The target was a DM2 domain-containing protein, with the sequence: MKPLPVSPALKKFVGAPEVSRPEAVKKIWDHIKSNNLQNPANKREIRCDDKLKSIFDGKETVGMMEIAELKACGILDKENSHI

The starting antibody Fv, numbered sequentially along each chain, was: VH: EVQLVQSGAEVKKPGESLKISCKASGYTFTSNSIGWVRQMPGKGLEWMGIIWPRDSDTRYSPSFQGQVTISADKSISTAYLQWSSLKASDTAMYYCARYENLAIPSFYWGQGTLVTVSS VL: DIQMTQSPSSLSASVGDRVTITCQASQDDLSFLNWYQQKPGKAPKLLIYDASKLQTGVPSRFSGSGSGTDFTLTISSLQPEDIATYYCQQVDIFAIITFGQGTKVEIK

Predicted starting complex, target first:
């Protein structure tokens, strides 16, 4: 997987101008675990802090699979956000 | 109605190349991912990999990394599974499956493509 | 790699019997666990998703339970049309998918 151009929010979060999806997912999970952001009643639900909200379009919570796909972080083009 | 229609059965010799297809209809092709599953005769299901057609992000099972190529053509709503050099051990049924998202696994499967590789 | 181990690999039961199939993951990875039914010559059919949620159109005699590394598919009263091979399947945080090896269910 070649690195992708990153949104300003993701660039700030990872500290790099480019990141692969596996690397981004790993860094997001490192942050989640070190800051205890998992809902204790449902470990698949992440309670976003300010840093994660900046990546995930202001969402209060994100699911594990949303992170795996990175659909909410702005890496994907506008076709993926079309509803 | 969502449909995944796979290309027909193939009889090939070792060393030949092959590309089989999975044509999707009834939904916006770029909204969902397509996975490929192998089933060797008399054996269980083996996940091979998955593609997100919108950006061609492709992920492979470690067992299949470097063994096959998964691709998609958005203009004709079609996903592909491809071998550069077939082996007799590639004899199997191959299914494509659509994922709504990874939290809700595939309800929609292709009918399967039987690939027979023998001399 | 996450390994999914199903037990038993095959079983034989009478119509009306309660059938239990187990699936064990090699690690607790916060993933989703699903169950599929496959009849000979047919594509797999989704029965249960997210360990315990019944897919639309699936008979209520099918149920799923479990968490962490240990999961169970139960058929409360086996019917002749339930002759099939059953597979568990999990999805990890990197979207890598793994199937169990399958459990063949027969009527004796």
């Amino acid at each position: 997987m070649k690195p992708l151009p990153v949104s300003p929010a993701l660039k700030k979060f990872v500290g790099a101008p480019e990141v692969s999806r596996p690397e981004a997912v790993k860094k997001i999970w490192d942050h989640i675990k070190s800051n205890n952001l998992q809902n204790p009643a449902n470990k698949r639900e992440i309670r976003c802090d300010d840093k994660l909200k900046s990546i995930f379009d202001g969402k209060e919570t994100v699911g594990m699979m949303e992170i795996a796909e990175l659909k909410a972080c702005g890496i994907l083009d506008k076709e993926n956000s079309h509803i | 109605e969502v449909q995944l229609v796979q290309s027909g059965a193939e009889v090939k010799k070792p060393g030949e190349s092959l590309k089989i297809s999975c044509k999707a209809s009834g939904y916006t092709f770029t909204s969902n991912s397509i996975g490929w599953v192998r089933q060797m005769p008399g054996k269980g299901l083996e996940w091979m990999g998955i593609i997100w057609p919108r950006d061609s992000d492709t992920r492979y099972s470690p067992s299949f990394q470097g063994q096959v190529t998964i691709s998609a053509d958005k203009s004709i709503s079609t996903a592909y599974l491809q071998w550069s050099s077939l082996k007799a051990s590639d004899t199997a049924m191959y299914y494509c499956a659509r994922y709504e998202n990874l939290a809700i696994p595939s309800f929609y499967w292709g009918q399967g493509t039987l690939v027979t590789v023998s001399s | 790699d996450i390994q999914m181990t199903q037990s038993p690999s095959s079983l034989s039961a009478s119509v009306g019997d309660r059938v239990t199939i187990t699936c064990q993951a090699s690690q607790d990875d916060l993933s989703f666990l699903n169950w599929y039914q496959q009849k000979p010559g047919k594509a797999p059919k989704l029965l249960i998703y997210d360990a315990s949620k019944l897919q639309t159109g699936v008979p209520s005699r099918f149920s799923g339970s479990g968490s962490g590394t240990d999961f169970t598919l139960t058929i409360s009263s086996l019917q002749p049309e339930d002759i099939a091979t059953y597979y568990c399947q999990q999805v990890d945080i990197f979207a890598i998918i793994t199937f169990g090896q399958g459990t063949k269910v027969e009527i004796k």

All structures and binding effects described here were predicted by computation, and none was measured.

## Round 1: Arg54, Phe32 and Val91

Histidine in place of heavy-chain Arg54 (CDR-H2), isoleucine in place of light-chain Phe32 (CDR-L1) and tyrosine in place of light-chain Val91 (CDR-L3) together lowered predicted affinity. Neither the variant nor its parent, the starting design, could be placed reliably on the target, so no contact explained the loss.

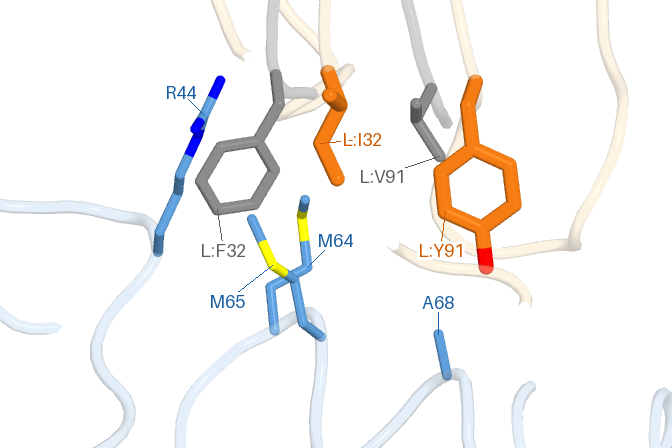
Light-chain Ile32 and Tyr91 are shown with target Arg44, Met64, Met65 and Ala68, with old side chains gray, new ones orange and target residues blue. Throughout, dashed lines are the polar contacts of just the one model drawn; the description keeps to bonds found in a majority of the models.

## Round 2: Arg54, Ser31 and Asp92

With glycine in place of heavy-chain Arg54, glutamate in place of light-chain Ser31 (CDR-L1) and threonine in place of light-chain Asp92 (CDR-L3), the design scored below the parent. All three substitutions altered charge, but their effects could not be separated, and the binding mode remained uncertain.

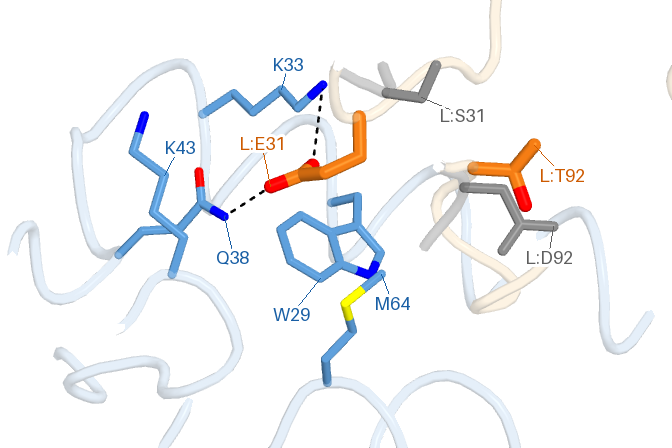
Light-chain Glu31 and Thr92 are shown with target Trp29, Lys33, Gln38, Lys43 and Met64, the old binder overlaid on the new pose.

## Round 3: Asp57

Threonine in place of heavy-chain Asp57 (CDR-H2) was predicted to be harmless. The negative charge seemed dispensable in this still poorly defined complex, but the substitution brought no gain and was not kept.

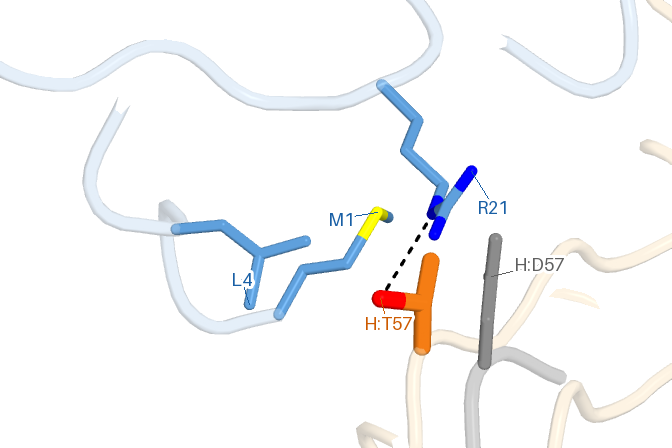
Heavy-chain Thr57 is shown with target Met1, Leu4 and Arg21.

## Round 4: Leu102, Ala103 and Ile93

Isoleucine in place of heavy-chain Leu102 and leucine in place of heavy-chain Ala103 (both CDR-H3), with tyrosine in place of light-chain Ile93 (CDR-L3), were expected to reduce affinity. They changed branching and added bulk, though no dependable structure showed whether crowding was responsible.

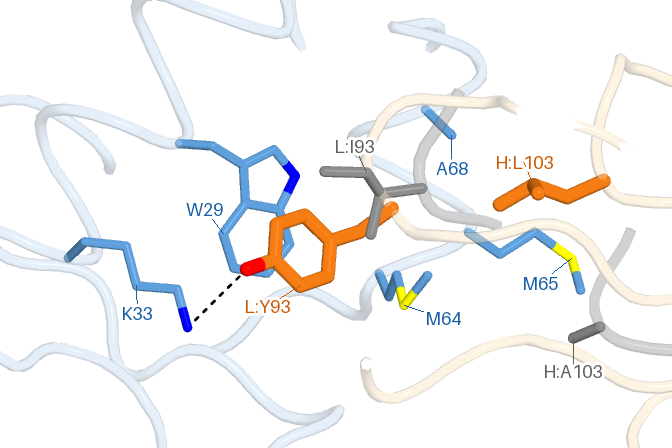
Light-chain Tyr93 and heavy-chain Leu103 are shown with target Trp29, Lys33, Met64, Met65 and Ala68.

## Round 5: Ile93

Aspartate in place of light-chain Ile93 was predicted to be harmful. Contacts were unresolved, but the result suggested that a hydrophobic side chain suited this position better than a carboxylate, which is costly to remove from water.

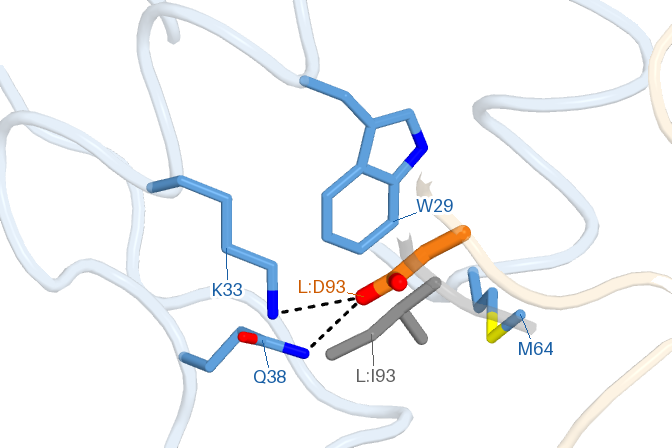
Light-chain Asp93 is shown with target Trp29, Lys33, Gln38 and Met64, the old binder overlaid on the new pose.

## Round 6: Phe94

Predicted affinity was lower with isoleucine in place of light-chain Phe94 (CDR-L3). Both residues are hydrophobic, so the ring's size or flat shape may have mattered, although no trustworthy pose supported this.

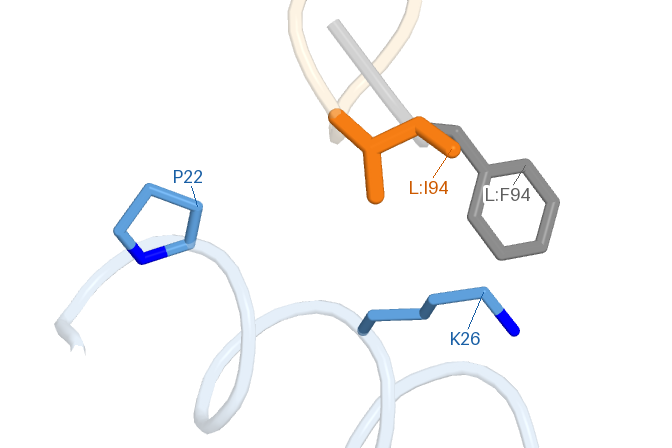
Light-chain Ile94 is shown with target Pro22 and Lys26, the old binder overlaid on the new pose.

## Round 7: Asp50

The variant with asparagine in place of light-chain Asp50 (CDR-L2) scored below the parent. Asparagine keeps nearly the same shape without the charge, which implied a role for the carboxylate, though no partner could be assigned at this stage.

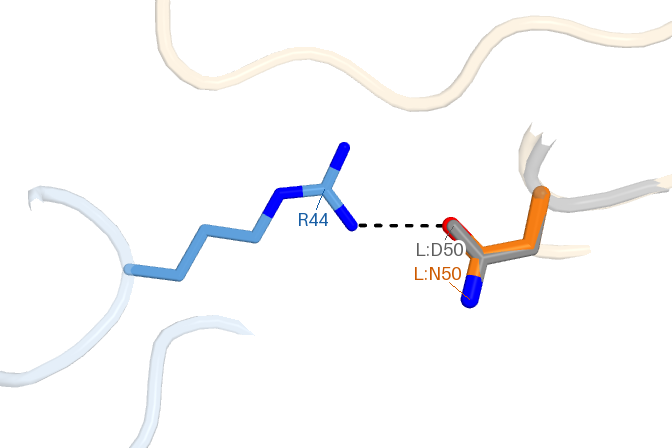
Light-chain Asn50 is shown with target Arg44, the old binder overlaid on the new pose.

## Round 8: Asp29

Methionine in place of light-chain Asp29 (CDR-L1) left predicted affinity about the same. Tolerance of so different a side chain hinted at a minor role for the position. The pose stayed unsettled, and the parent was retained.

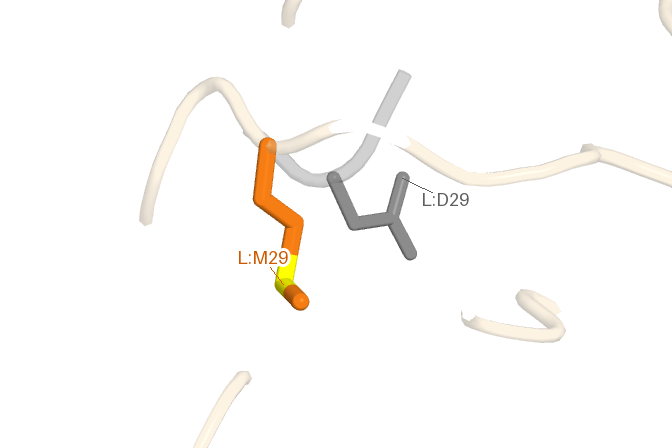
Light-chain Met29 is shown, with no target residue near enough to draw.

## Round 9: Asp57, Phe32 and Val91

Serine in place of heavy-chain Asp57, tryptophan in place of light-chain Phe32 and asparagine in place of light-chain Val91 were jointly predicted to be harmless. The interface was again undefined, and opposing effects may have cancelled. None was carried forward.

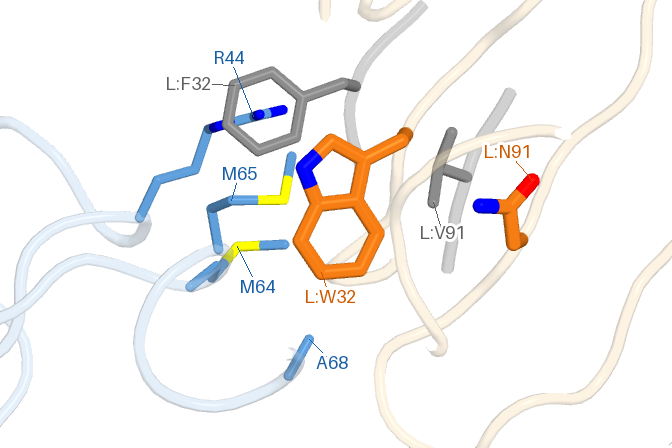
Light-chain Trp32 and Asn91 are shown with target Arg44, Met64, Met65 and Ala68.

## Round 10: Asp92

Serine in place of light-chain Asp92 was expected to reduce affinity. The aspartate may have contributed through charge or loop shape, but the models were too uncertain to distinguish these.

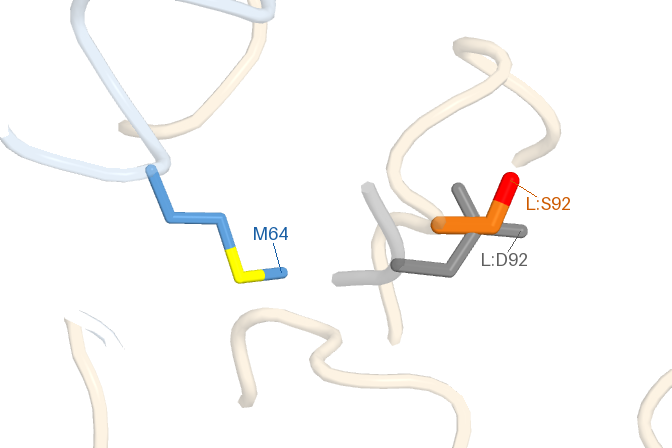
Light-chain Ser92 is shown with target Met64.

## Round 11: Thr30, Arg54 and Ser31

Tyrosine in place of both heavy-chain Thr30 (CDR-H1) and heavy-chain Arg54, with valine in place of light-chain Ser31, gave lower predicted affinity. No credible interface emerged to explain why, and the starting design remained the parent.

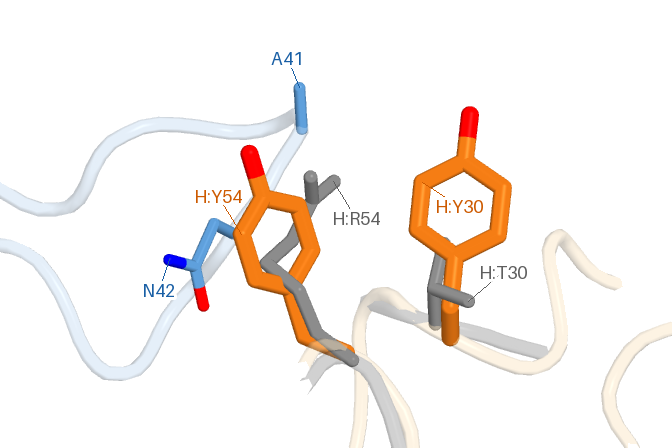
Heavy-chain Tyr54 and Tyr30 are shown with target Ala41 and Asn42, the old binder overlaid on the new pose.

## Round 12: Phe32

Tyrosine in place of light-chain Phe32 was expected to enhance affinity, and the variant became the parent. The complex now had a well-defined pose, with Tyr32 lying against target Arg44, Met64 and Met65. Aromatic rings pair well with methionine and arginine side chains. The added hydroxyl may have suited the polar surroundings of the arginine, although no hydrogen bond was identified for it.

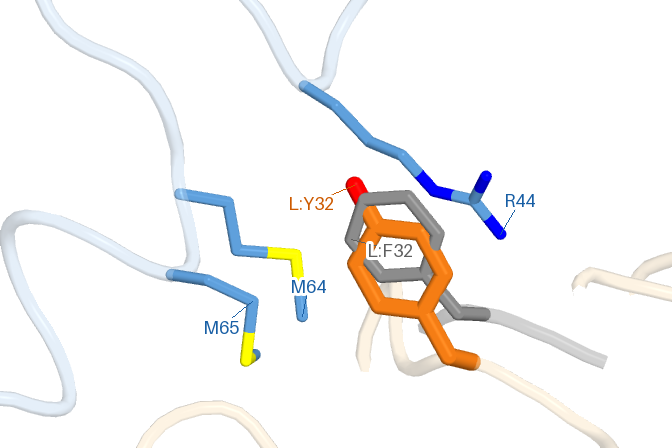
Light-chain Tyr32 is shown with target Arg44, Met64 and Met65.

## Round 13: Asp92

Methionine in place of light-chain Asp92 scored below the new parent. The aspartate had only grazed target Met64 and Met65, yet the pose became unreliable without it. Such slight contact did not explain the loss. As serine had also fared worse, Asp92 perhaps supported the shape of CDR-L3.

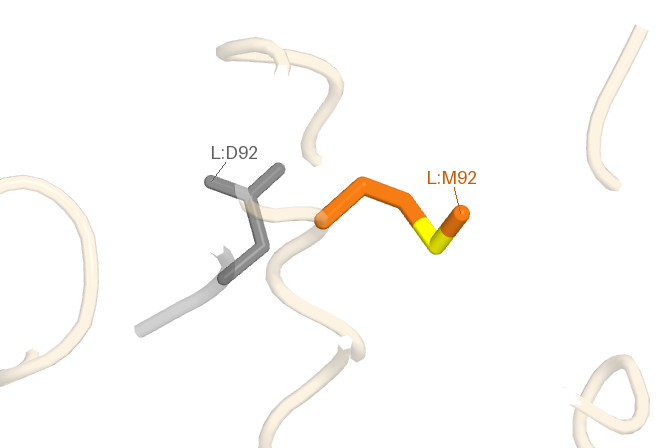
Light-chain Met92 is shown, with no target residue within drawing range.

## Round 14: Arg54

Predicted affinity was far lower with tyrosine alone in place of heavy-chain Arg54. The arginine had rested against target Asp77, forming a salt bridge with it and a hydrogen bond to its backbone. The variant had no dependable pose, plausibly because neutral tyrosine could not replace the charge pairing. The earlier combinations that removed Arg54 were consistent with this reading.

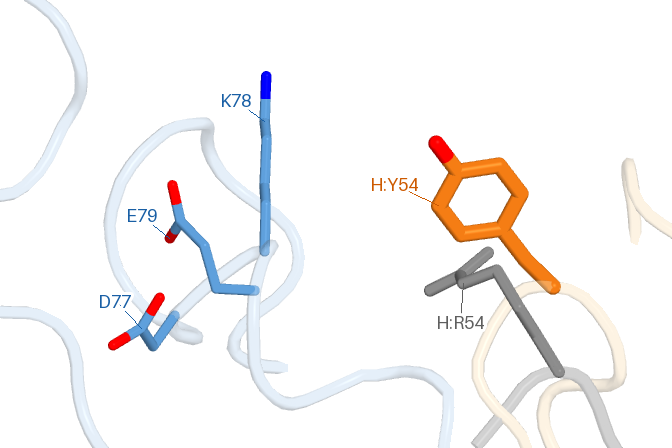
Heavy-chain Tyr54 is shown with target Asp77, Lys78 and Glu79.

## Round 15: Ser31

Arginine in place of light-chain Ser31 was expected to enhance affinity greatly, and it was carried forward with Tyr32. Both serine and arginine made a backbone hydrogen bond to target Arg44, and the new side chain gained no contact. The contacts therefore left the gain unexplained. One possibility was that arginine steadied CDR-L1, which carries nearby acidic residues.

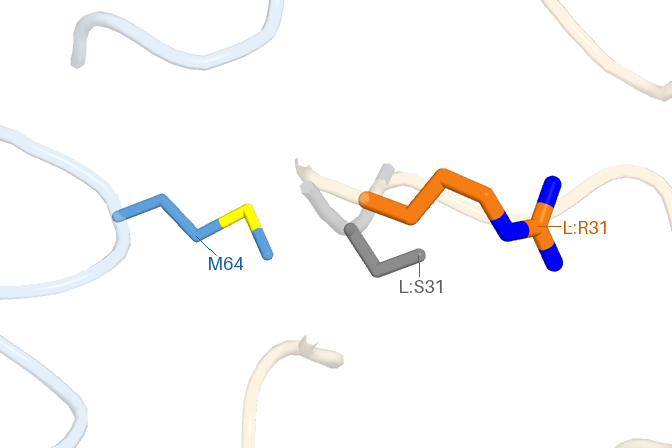
Light-chain Arg31 is shown with target Met64.

## Round 16: Asn32, Pro105 and Phe94

Serine in place of heavy-chain Asn32 (CDR-H1), glycine in place of heavy-chain Pro105 (CDR-H3) and tyrosine in place of light-chain Phe94 were together predicted to be helpful, and all entered the parent. Neither heavy-chain position touched the target consistently, before or after. Light-chain Phe94 had met target Pro22 and Val25, whereas Tyr94 met only Val25, and light-chain Leu30 lost its contact with target Arg44. The gain may have come from loop conformation, but no single substitution could be credited.

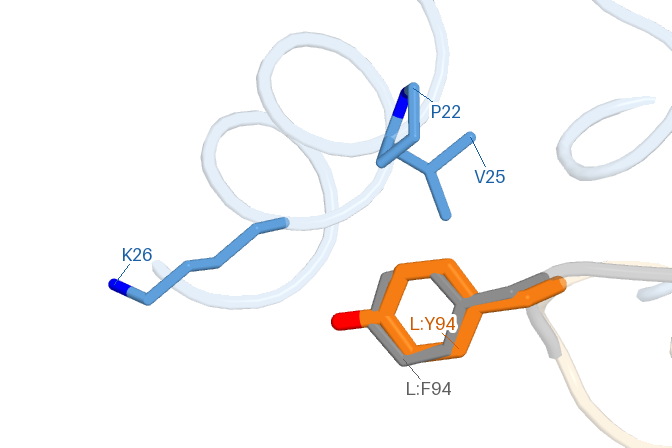
Light-chain Tyr94 is shown with target Pro22, Val25 and Lys26.

## Round 17: Val91

Asparagine in place of light-chain Val91 was predicted to be very harmful. Valine had sat against target Met65, and the variant lost its defined pose. A polar amide was probably a poor partner for this nonpolar surface. Its apparent tolerance in round 9 had come alongside other substitutions, in a parent with no settled interface to disrupt.

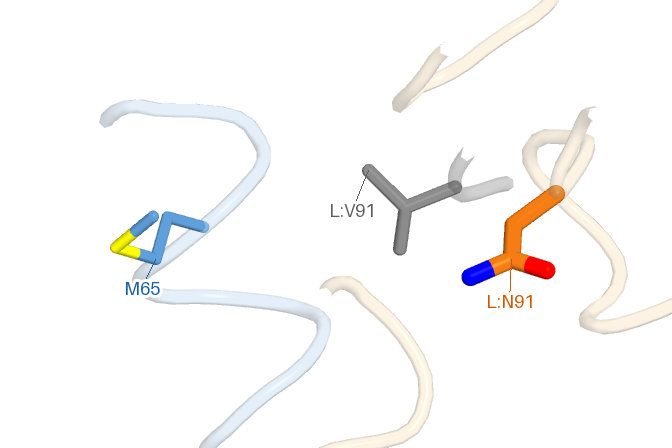
Light-chain Asn91 is shown with target Met65.

## Round 18: Ser31, Leu102 and Ile93

With glycine in place of heavy-chain Ser31 (CDR-H1), lysine in place of heavy-chain Leu102 and arginine in place of light-chain Ile93, the design scored far below the parent. Heavy-chain Ser31 had made no lasting contact, but Leu102 had lain against target Met65 and Glu69, and Ile93 against target Trp29 and Met64. The variant could not be placed reliably. Introducing charges into this largely hydrophobic patch was a likely cause, in keeping with round 5, though the substitutions were not separated.

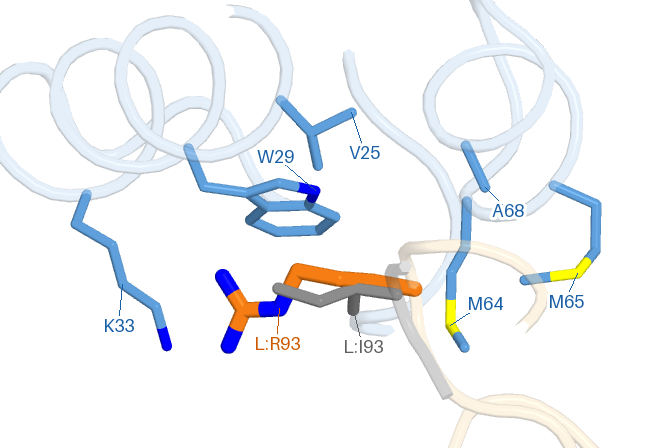
Light-chain Arg93 is shown with target Val25, Trp29, Lys33, Met64, Met65 and Ala68, the variant overlaid on the earlier design's pose.

## The resulting design

The best design came from round 16 and carried light-chain Arg31, Tyr32 and Tyr94 with heavy-chain Ser32 and Gly105. Its predicted affinity was far higher than that of the start, and its interface was modelled with confidence.

Its sequence was: VH: EVQLVQSGAEVKKPGESLKISCKASGYTFTSSSIGWVRQMPGKGLEWMGIIWPRDSDTRYSPSFQGQVTISADKSISTAYLQWSSLKASDTAMYYCARYENLAIGSFYWGQGTLVTVSS VL: DIQMTQSPSSLSASVGDRVTITCQASQDDLRYLNWYQQKPGKAPKLLIYDASKLQTGVPSRFSGSGSGTDFTLTISSLQPEDIATYYCQQVDIYAIITFGQGTKVEIK

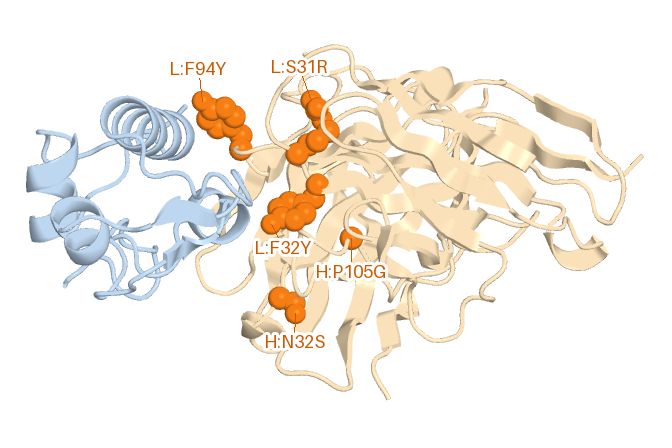
The final complex is shown with the target pale blue, the binder pale orange and the side chains that differ from the start as orange spheres.

## What the predictions favored

The predictions favored nonpolar and aromatic side chains against the helical surface formed by target Val25, Trp29, Met64 and Met65. Light-chain Leu30 and Ile93 covered target Trp29 and Met64, while light-chain Val91 and heavy-chain Leu102 covered target Met65. Light-chain Tyr32 spanned both methionines and target Arg44, and light-chain Tyr94 met target Val25. Heavy-chain Trp52 and Leu102 also lay against target Glu69.

Around this core, the models favored complementary charges. Light-chain Asp50 formed a salt bridge with target Arg44, offering a reason for round 7, and light-chain Arg31 hydrogen-bonded to the same residue through the backbone. Heavy-chain Asp55 and Asp57 paired with target Arg21, although Asp57 had been replaceable in the starting design. Heavy-chain Arg59 bonded to the backbone of target Ala68. Like charges remained close between heavy-chain Arg59 and target Arg21, and between heavy-chain Asp55 and target Asp77, and their cost was untested.

The predictions also favored keeping heavy-chain Arg54, although its earlier bridge to target Asp77 was not among the final contacts, along with light-chain Asp92 and an aromatic ring at light-chain position 94. They argued against neutralizing light-chain Asp50, and against polar or charged side chains at light-chain positions 91 and 93, which faced the target's tryptophan and methionines.